# Minibinder design against an SMI1/KNR4 family protein

The target is an SMI1/KNR4 family protein from Actinomycetes.

Target sequence: MSVPVTVPEWREFLTGPGTEWPGTRPAGEDAVRAAEQRLGVPLPPSYRNFLLVSDGWAEMPTNAGTLRTVDEIGWYPEADPEMWTAWFGPDMDSPELESELRRCVLISTDSYQGDVWVLSADHIGADGEWRAYEWWAGDGGDLLPHDSFGALLLSARDKWLAEAEA

Starting binder: MSEREAKLLFFYALQEAARLAREAGKGKITFQELIGGISEEEMREIFLEVVEENPDIVVTPQTEREFFEIFRKAKERR

Predicted starting complex, target first:
Amino acid sequence: MSVPVTVPEWREFLTGPGTEWPGTRPAGEDAVRAAEQRLGVPLPPSYRNFLLVSDGWAEMPTNAGTLRTVDEIGWYPEADPEMWTAWFGPDMDSPELESELRRCVLISTDSYQGDVWVLSADHIGADGEWRAYEWWAGDGGDLLPHDSFGALLLSARDKWLAEAEA
Amino acid sequence: MSEREAKLLFFYALQEAARLAREAGKGKITFQELIGGISEEEMREIFLEVVEENPDIVVTPQTEREFFEIFRKAKERR
């Protein structure tokens, strides 16, 4: 399956197999630009175009929690300071993860144990895509990389479809 | 909703547990060390303290049940 990037590709993705929940109302272009101004960076293409089709995703068919609306995203320490401090407060010892995640935009809420999806502004490819991470914080803090938001969400749908068949 | 409150209390409880470990002379601590080293009885004491310290957070019996489900799942995953 090809990784969704464009608005038409995202519309097809959300109407295809495994869509128990086909997303929500699209964000407007003005709302996306406001978020980019707030963050100080342009959003990567696959994620930006996803927001133009679906402004978040309240009940994803995965265990990653929900995807935030464009108004709710932010740099991780600012977007959820309580979660950030639980993992990276002054009494915690995870400096490499802290350094990496401090430069990530938090695009999901969390699962039960703080598992999140983030987009890393420090790892931008030639196509303008940011590395996307699944972070399973409860499993010892390993970051699971994907080349883009589109790759991450496609991978998550494939995992969900595989689990539903088992 | 109780799930949101339970998660928030859990994050505060982790912060408090890590602080107590630091005060006890254990130095900075990883999440795996923290969650593996704290018993449910100890976490209950911390839960009660965190609830007391945060009176604006609505706590019901469902909130408490969800808090401890989060804690037990975190212990199982490590």
């Amino acid at each position: 399956m090809s990784v969704p990037v464009t608005v038409p590709e995202w519309r097809e993705f959300l109407t295809g197999p495994g869509t128990e929940w086909p997303g929500t109302r699209p964000a407007g272009e003005d709302a996306v630009r406001a978020a980019e101004q707030r963050l100080g960076v342009p959003l990567p293409p696959s994620y930006r175009n996803f927001l133009l089709v679906s402004d978040g995703w309240a009940e994803m068919p995965t265990n990653a929690g929900t995807l935030r609306t464009v108004d709710e995203i932010g740099w991780y320490p600012e977007a959820d300071p309580e979660m950030w401090t639980a993992w990276f407060g002054p009494d915690m010892d995870s400096p490499e993860l802290e350094s990496e995640l401090r430069r990530c935009v938090l695009i999901s809420t969390d699962s039960y144990q703080g598992d999140v999806w983030v987009l890393s502004a420090d790892h931008i490819g030639a196509d303008g895509e940011w590395r996307a991470y699944e972070w399973w914080a409860g499993d010892g803090g390993d970051l699971l990389p994907h080349d883009s938001f589109g790759a991450l969400l496609l991978s998550a749908r494939d995992k969900w479809l595989a689990e539903a068949e088992a | 909703m109780s799930e949101r409150e339970a998660k928030l209390l859990f994050f505060y409880a982790l912060q408090e547990a890590a602080r107590l470990a630091r005060e006890a002379g254990k130095g900075k601590i990883t999440f795996q060390e923290l969650i593996g080293g704290i018993s449910e009885e100890e976490m209950r004491e911390i839960f009660l303290e965190v609830v007391e310290e945060n009176p604006d957070i609505v706590v019901t019996p469902q909130t408490e049940r969800e808090f401890f489900e989060i804690f037990r799942k975190a212990k199982e995953r490590r």

All structures and binding effects here are model predictions, not experimental measurements.

## Round 1

The first mutation is phenylalanine 11 to alanine, in binder helix 1, where the ring packs against target Glu82, Met83, Ala86 and Gly114. It is computed to be favorable, and this design becomes the parent for further mutations. The binder shifts: Ala11 meets target Ala86 and Trp87, while binder Arg4 gains salt bridges to target Asp80, Glu82 and Asp110. Removing the ring probably lets the helix settle against this acidic patch.

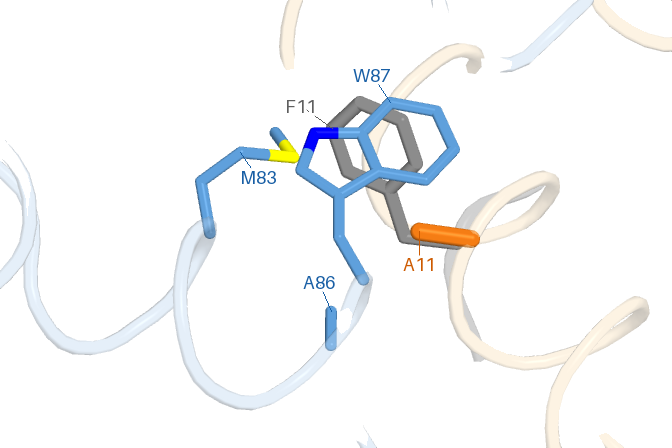
Phenylalanine 11 (gray, old binder overlaid on the new pose) to alanine (orange), with target Met83, Ala86 and Trp87 (blue). Here and below, any dashes link polar atoms that lie close in one sampled model; the text counts only contacts that most of the models share.

## Round 2

Binder alanine 11, resting on target Ala86 and Trp87, goes to valine. The change is computed to be unfavorable, so alanine stays. Valine keeps both partners, but binder Phe10, Gln15 and Ile35 lose contacts. Even a small branched side chain may crowd this spot.

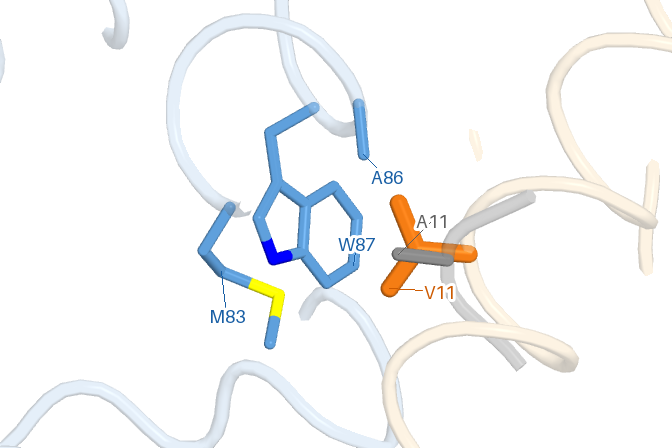
Alanine 11 to valine, with target Met83, Ala86 and Trp87.

## Round 3

Three binder mutations come together: phenylalanine 31 to leucine in helix 2, and glutamate 66 to arginine and alanine 74 to valine in helix 4. On the target, Phe31 touches Trp87, Met92, Ser94, Leu97, Ala137 and Gly140; Glu66 touches Tyr112; and Ala74 touches Trp136 and Gly138.

The set is computed to be unfavorable and is dropped. Leu31 keeps only Gly140, Val74 keeps only Gly138, and Arg66 merely grazes the target. Lost aromatic packing is a plausible cause, though no mutation is isolated.

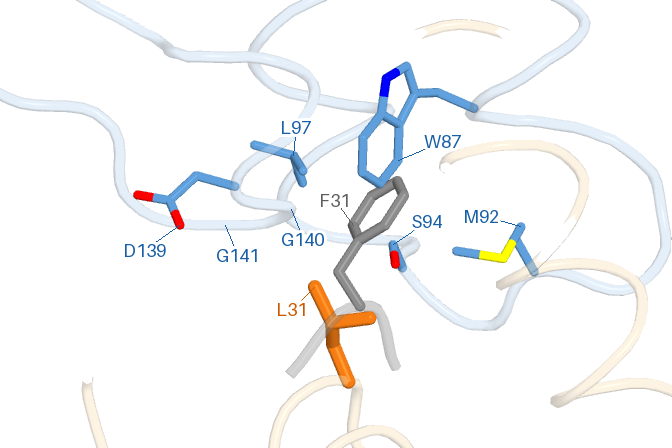
Phenylalanine 31 to leucine, with target Trp87, Met92, Leu97 and Gly140.

## Round 4

Glutamate 3 to methionine alters a binder helix 1 residue that touches target Ser111 and Tyr112 and hydrogen-bonds to the latter's backbone. The computed effect is neutral, and the parent stands. Met3 touches only Ser111, suggesting that the hydrogen bond is dispensable.

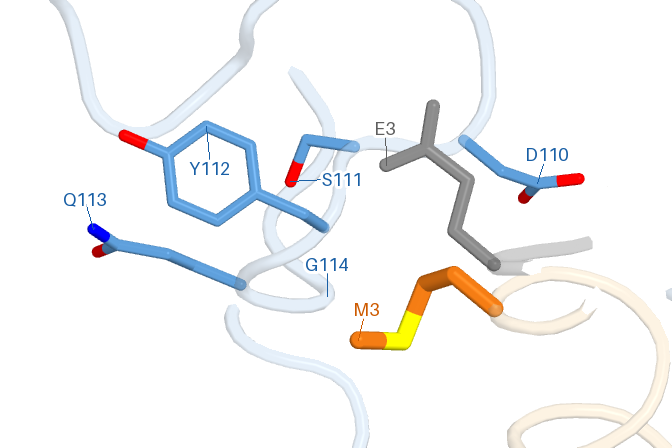
Glutamate 3 to methionine, with target Ser111 and Tyr112.

## Round 5

The binder takes leucine 8 to phenylalanine in helix 1, plus threonine 30 to serine and arginine 77 to glutamine in loops. Leu8 packs on target Glu82 and Met83, Thr30 brushes target residues 92–94, and Arg77 forms salt bridges with target Asp115 and Asp139.

Computed to be strongly unfavorable, the combination is discarded. No reliable pose emerges, so contacts cannot explain the result, although a ring at position 8 could crowd the target helix.

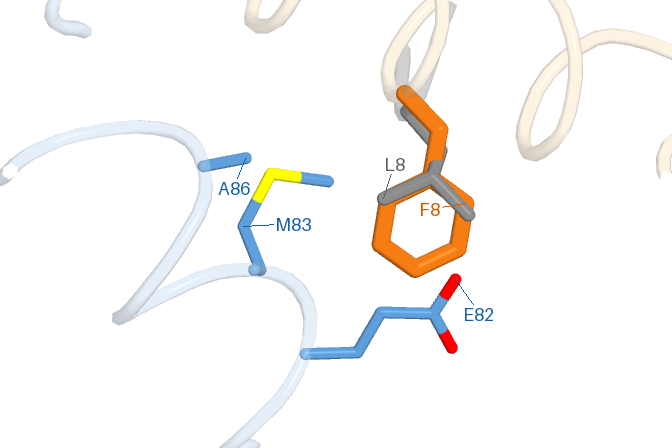
Leucine 8 to phenylalanine, with target Glu82, Met83 and Ala86.

## Round 6

Arginine 77 to leucine replaces the binder residue that pairs with target Asp115 and Asp139 and lies against Trp136. This is computed to be neutral and is not kept. Leucine loses both salt bridges but still packs on Trp136 and Asp139, so the charge here seems to add little.

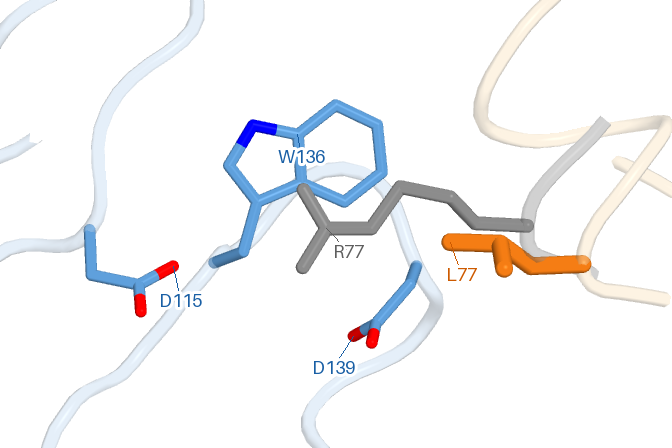
Arginine 77 to leucine, with target Asp115, Trp136 and Asp139.

## Round 7

This round combines binder arginine 4 to glutamine, glutamate 69 to arginine and alanine 74 to serine. Arg4 bridges target Asp80, Glu82 and Asp110. In helix 4, Glu69 hydrogen-bonds to target Tyr112, and Ala74 sits on target Trp136 and Gly138.

The result is computed to be unfavorable, leaving the parent in place. The pose moves, Gln4 has no stable partner, Arg69 touches Tyr112 without the hydrogen bond, and Ser74 makes only glancing contact. Losing the charged anchor probably matters, but the effects cannot be separated.

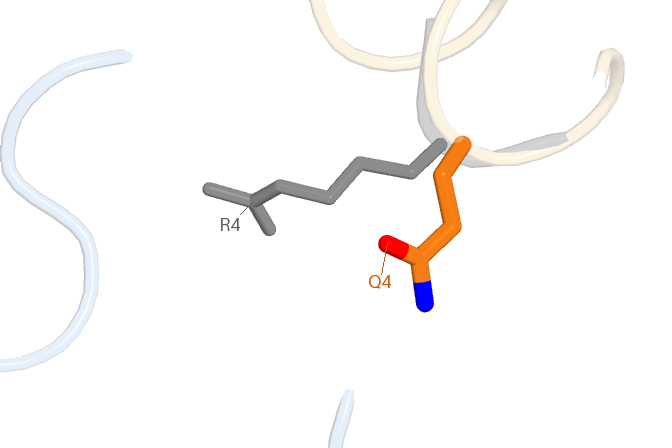
Arginine 4 to glutamine, with the old binder overlaid on the new pose and no target residue near enough to draw.

## Round 8

The binder mutations are glutamate 3 to glutamine, alanine 18 to arginine and isoleucine 70 to arginine. Glu3 touches target Ser111 and Tyr112, Ala18 (helix 1) touches target Asp91, and Ile70 (helix 4) touches target Trp136.

Together they are computed to be unfavorable and are set aside. Gln3 keeps Tyr112, Arg18 reaches target Met92, and Arg70 only skims the surface. Binder Phe31 loses target Trp87 and Met92, so weaker hydrophobic packing may be responsible.

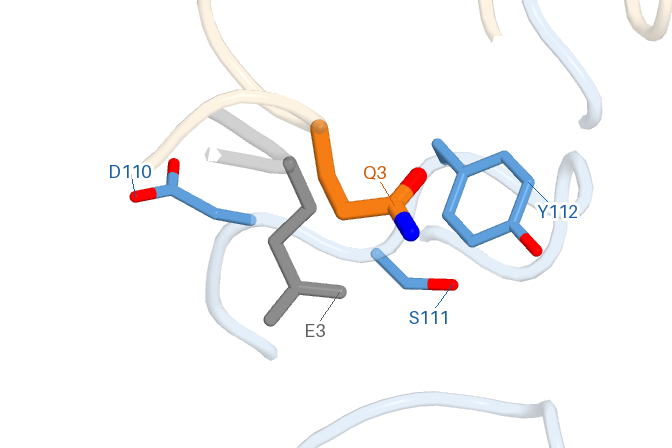
Glutamate 3 to glutamine, with target Asp110, Ser111 and Tyr112.

## Round 9

In binder helix 2, leucine 34, which leans on target Met92, changes to histidine. The mutation is computed to make little difference and is not adopted. His34 has no lasting contact, suggesting that this packing is peripheral.

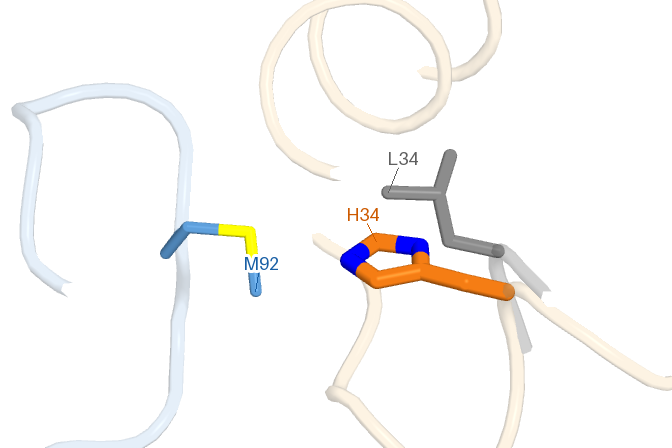
Leucine 34 to histidine, with target Met92.

## Round 10

Glutamate 69 to isoleucine is tested alone, at the binder residue that packs against and hydrogen-bonds to target Tyr112. It is computed to be strongly unfavorable, and the parent remains. The variant has no dependable pose to inspect. Isoleucine cannot make that hydrogen bond, which may matter, as the arginine in round 7 also lacks it.

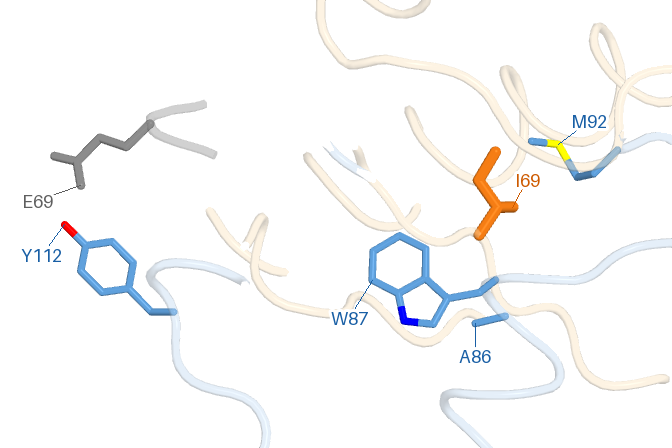
Glutamate 69 to isoleucine, overlaid on the parent's pose, with target Ala86, Trp87, Met92 and Tyr112.

## Round 11

Binder alanine 74, against target Trp136 and Gly138, becomes asparagine. The swap is computed to be unfavorable and is rejected. Asn74 hydrogen-bonds to the backbone of target Gly138 and Asp139 but leaves Trp136, as valine and serine do in their combinations. A snug methyl group may be worth more here than new hydrogen bonds.

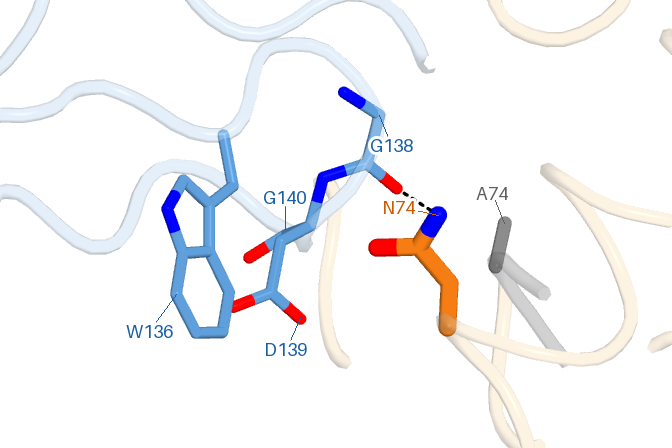
Alanine 74 to asparagine, with target Trp136, Gly138 and Asp139.

## Round 12

Glutamine 32 to arginine changes a binder helix 2 residue lying on target Gly140. Computed to be favorable, it gives a new parent. Arg32 keeps Gly140 and adds a salt bridge to target Asp142, while binder Lys7 and Phe10 gain target Trp136. A long, positive side chain likely suits this acidic edge.

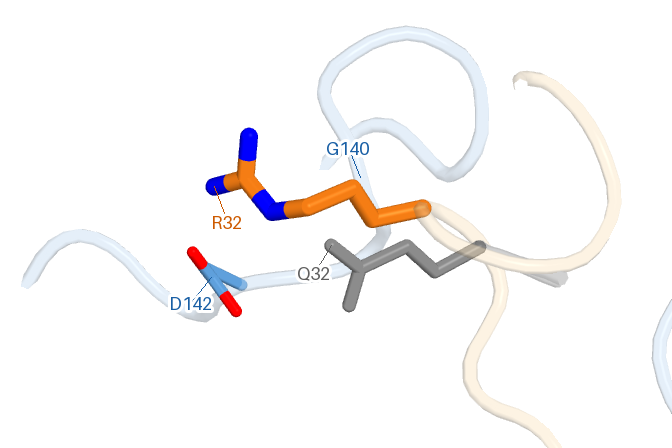
Glutamine 32 to arginine, with target Gly140 and Asp142.

## Round 13

Binder lysine 7 to leucine accompanies threonine 30 to serine and lysine 73 to arginine. Lys7, in helix 1, packs on target Met83, Trp87 and Trp136, pairs with Asp110 and hydrogen-bonds to the Gly114 backbone. Thr30 has no stable contact, and Lys73, in helix 4, grazes target Gln113.

The trio is computed to be favorable, and all three carry forward. Leu7 packs on target Met83, Trp87, Asp110 and Gly114, and Ser30 brushes the target. Arg73 hydrogen-bonds to the Gln113 backbone, touches Trp136 and bridges to target Asp115. Nonpolar packing at 7 and polar contacts at 73 could both contribute.

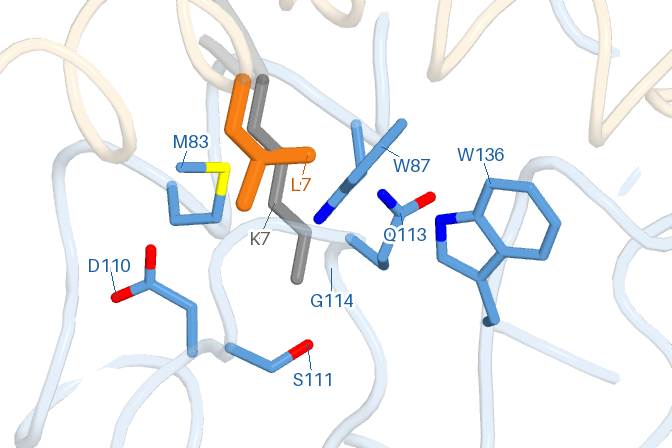
Lysine 7 to leucine, with target Met83, Trp87, Asp110 and Gly114.

## Round 14

Alanine 18 to arginine returns by itself, at the binder position touching target Asp91. This time it is computed to be favorable and joins the parent. Arg18 packs on target Met92 without a salt bridge, so reach may matter more than charge, and binder Ile70 gains a backbone hydrogen bond to target Gln113. The round 8 result may therefore reflect the accompanying mutations or the different parent.

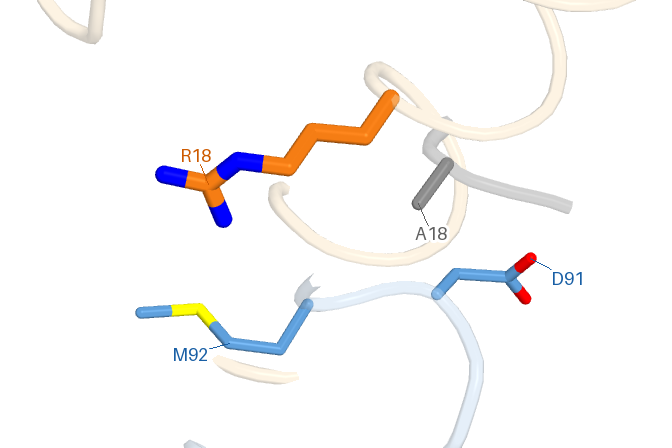
Alanine 18 to arginine, with target Asp91 and Met92.

## Round 15

Valine 58 to proline falls in a binder loop with no regular target contact. The computed outcome is neutral, so valine is retained. Proline also stays clear of the target, and the loop apparently tolerates its rigidity.

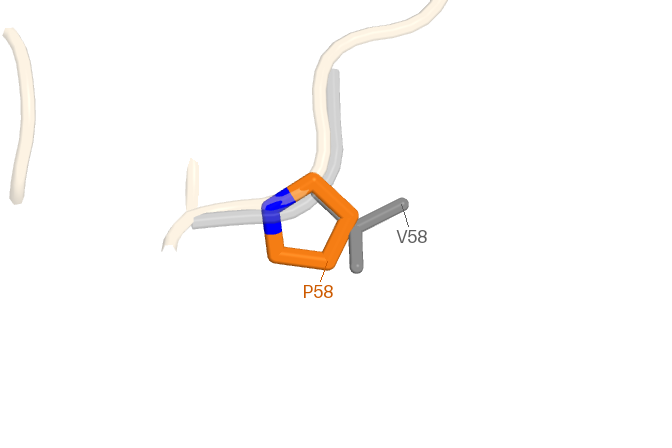
Valine 58 to proline, with no target residue near enough to draw.

## Round 16

Binder helix 1 receives leucine 7 to asparagine, tyrosine 12 to methionine and arginine 22 to leucine. Leu7 packs on target Met83, Trp87, Asp110 and Gly114, Tyr12 rests on target Ala86, and Arg22 holds target Asp91 by a salt bridge and a bond to its backbone.

The set is computed to be strongly unfavorable and is not kept. Asn7 trades its packing for a hydrogen bond to the target's Ser111 backbone, while Met12 and Leu22 only graze their partners. The helix probably loosens along its length, though no single mutation can be blamed.

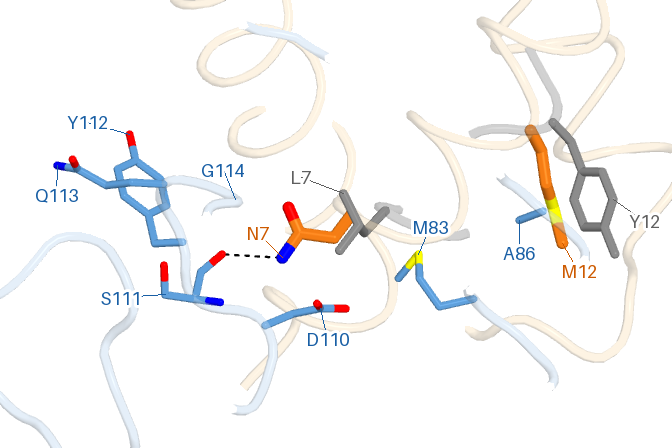
Leucine 7 to asparagine and tyrosine 12 to methionine, with target Met83, Ala86, Asp110 and Ser111.

## Final design and what the target wants

The best design is the parent from round 14: MSEREALLLFAYALQEARRLAREAGKGKISFRELIGGISEEEMREIFLEVVEENPDIVVTPQTEREFFEIFRRAKERR

It carries Leu7, Ala11, Arg18, Ser30, Arg32 and Arg73. It is computed to be far more favorable than the start, with a confidently predicted interface.

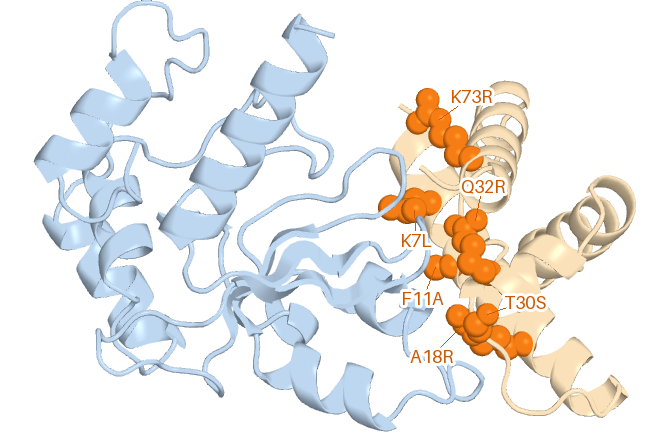
The final complex, with the target pale blue, the binder pale orange and changed side chains as orange spheres.

The predictions favor a binder whose helix 1 lies close against target Met83, Ala86 and Trp87, with alanine at 11, leucines at 7 and 8, and arginine at 18 reaching target Met92. Arg4 and Arg22 flank this stretch, pairing with the target's Asp80/Glu82/Asp110 patch and Asp91, respectively. Phe31 covers the target's glycine-rich segment at 138–141, and Ile70 and Arg73 meet target Gln113. Support for positions 4, 7, 8, 22, 31, 70 and 73 comes only from contacts and combined mutations.

Single mutations favor arginine at 32, although its salt bridge is not evident in the final model, along with glutamate at 69 and alanine at 74. Binder positions 3, 34, 58 and 77 tolerate the substitutions tested alone. The predictions argue against extra bulk at 11 or 74, isoleucine at 69, and giving up close packing for new hydrogen bonds.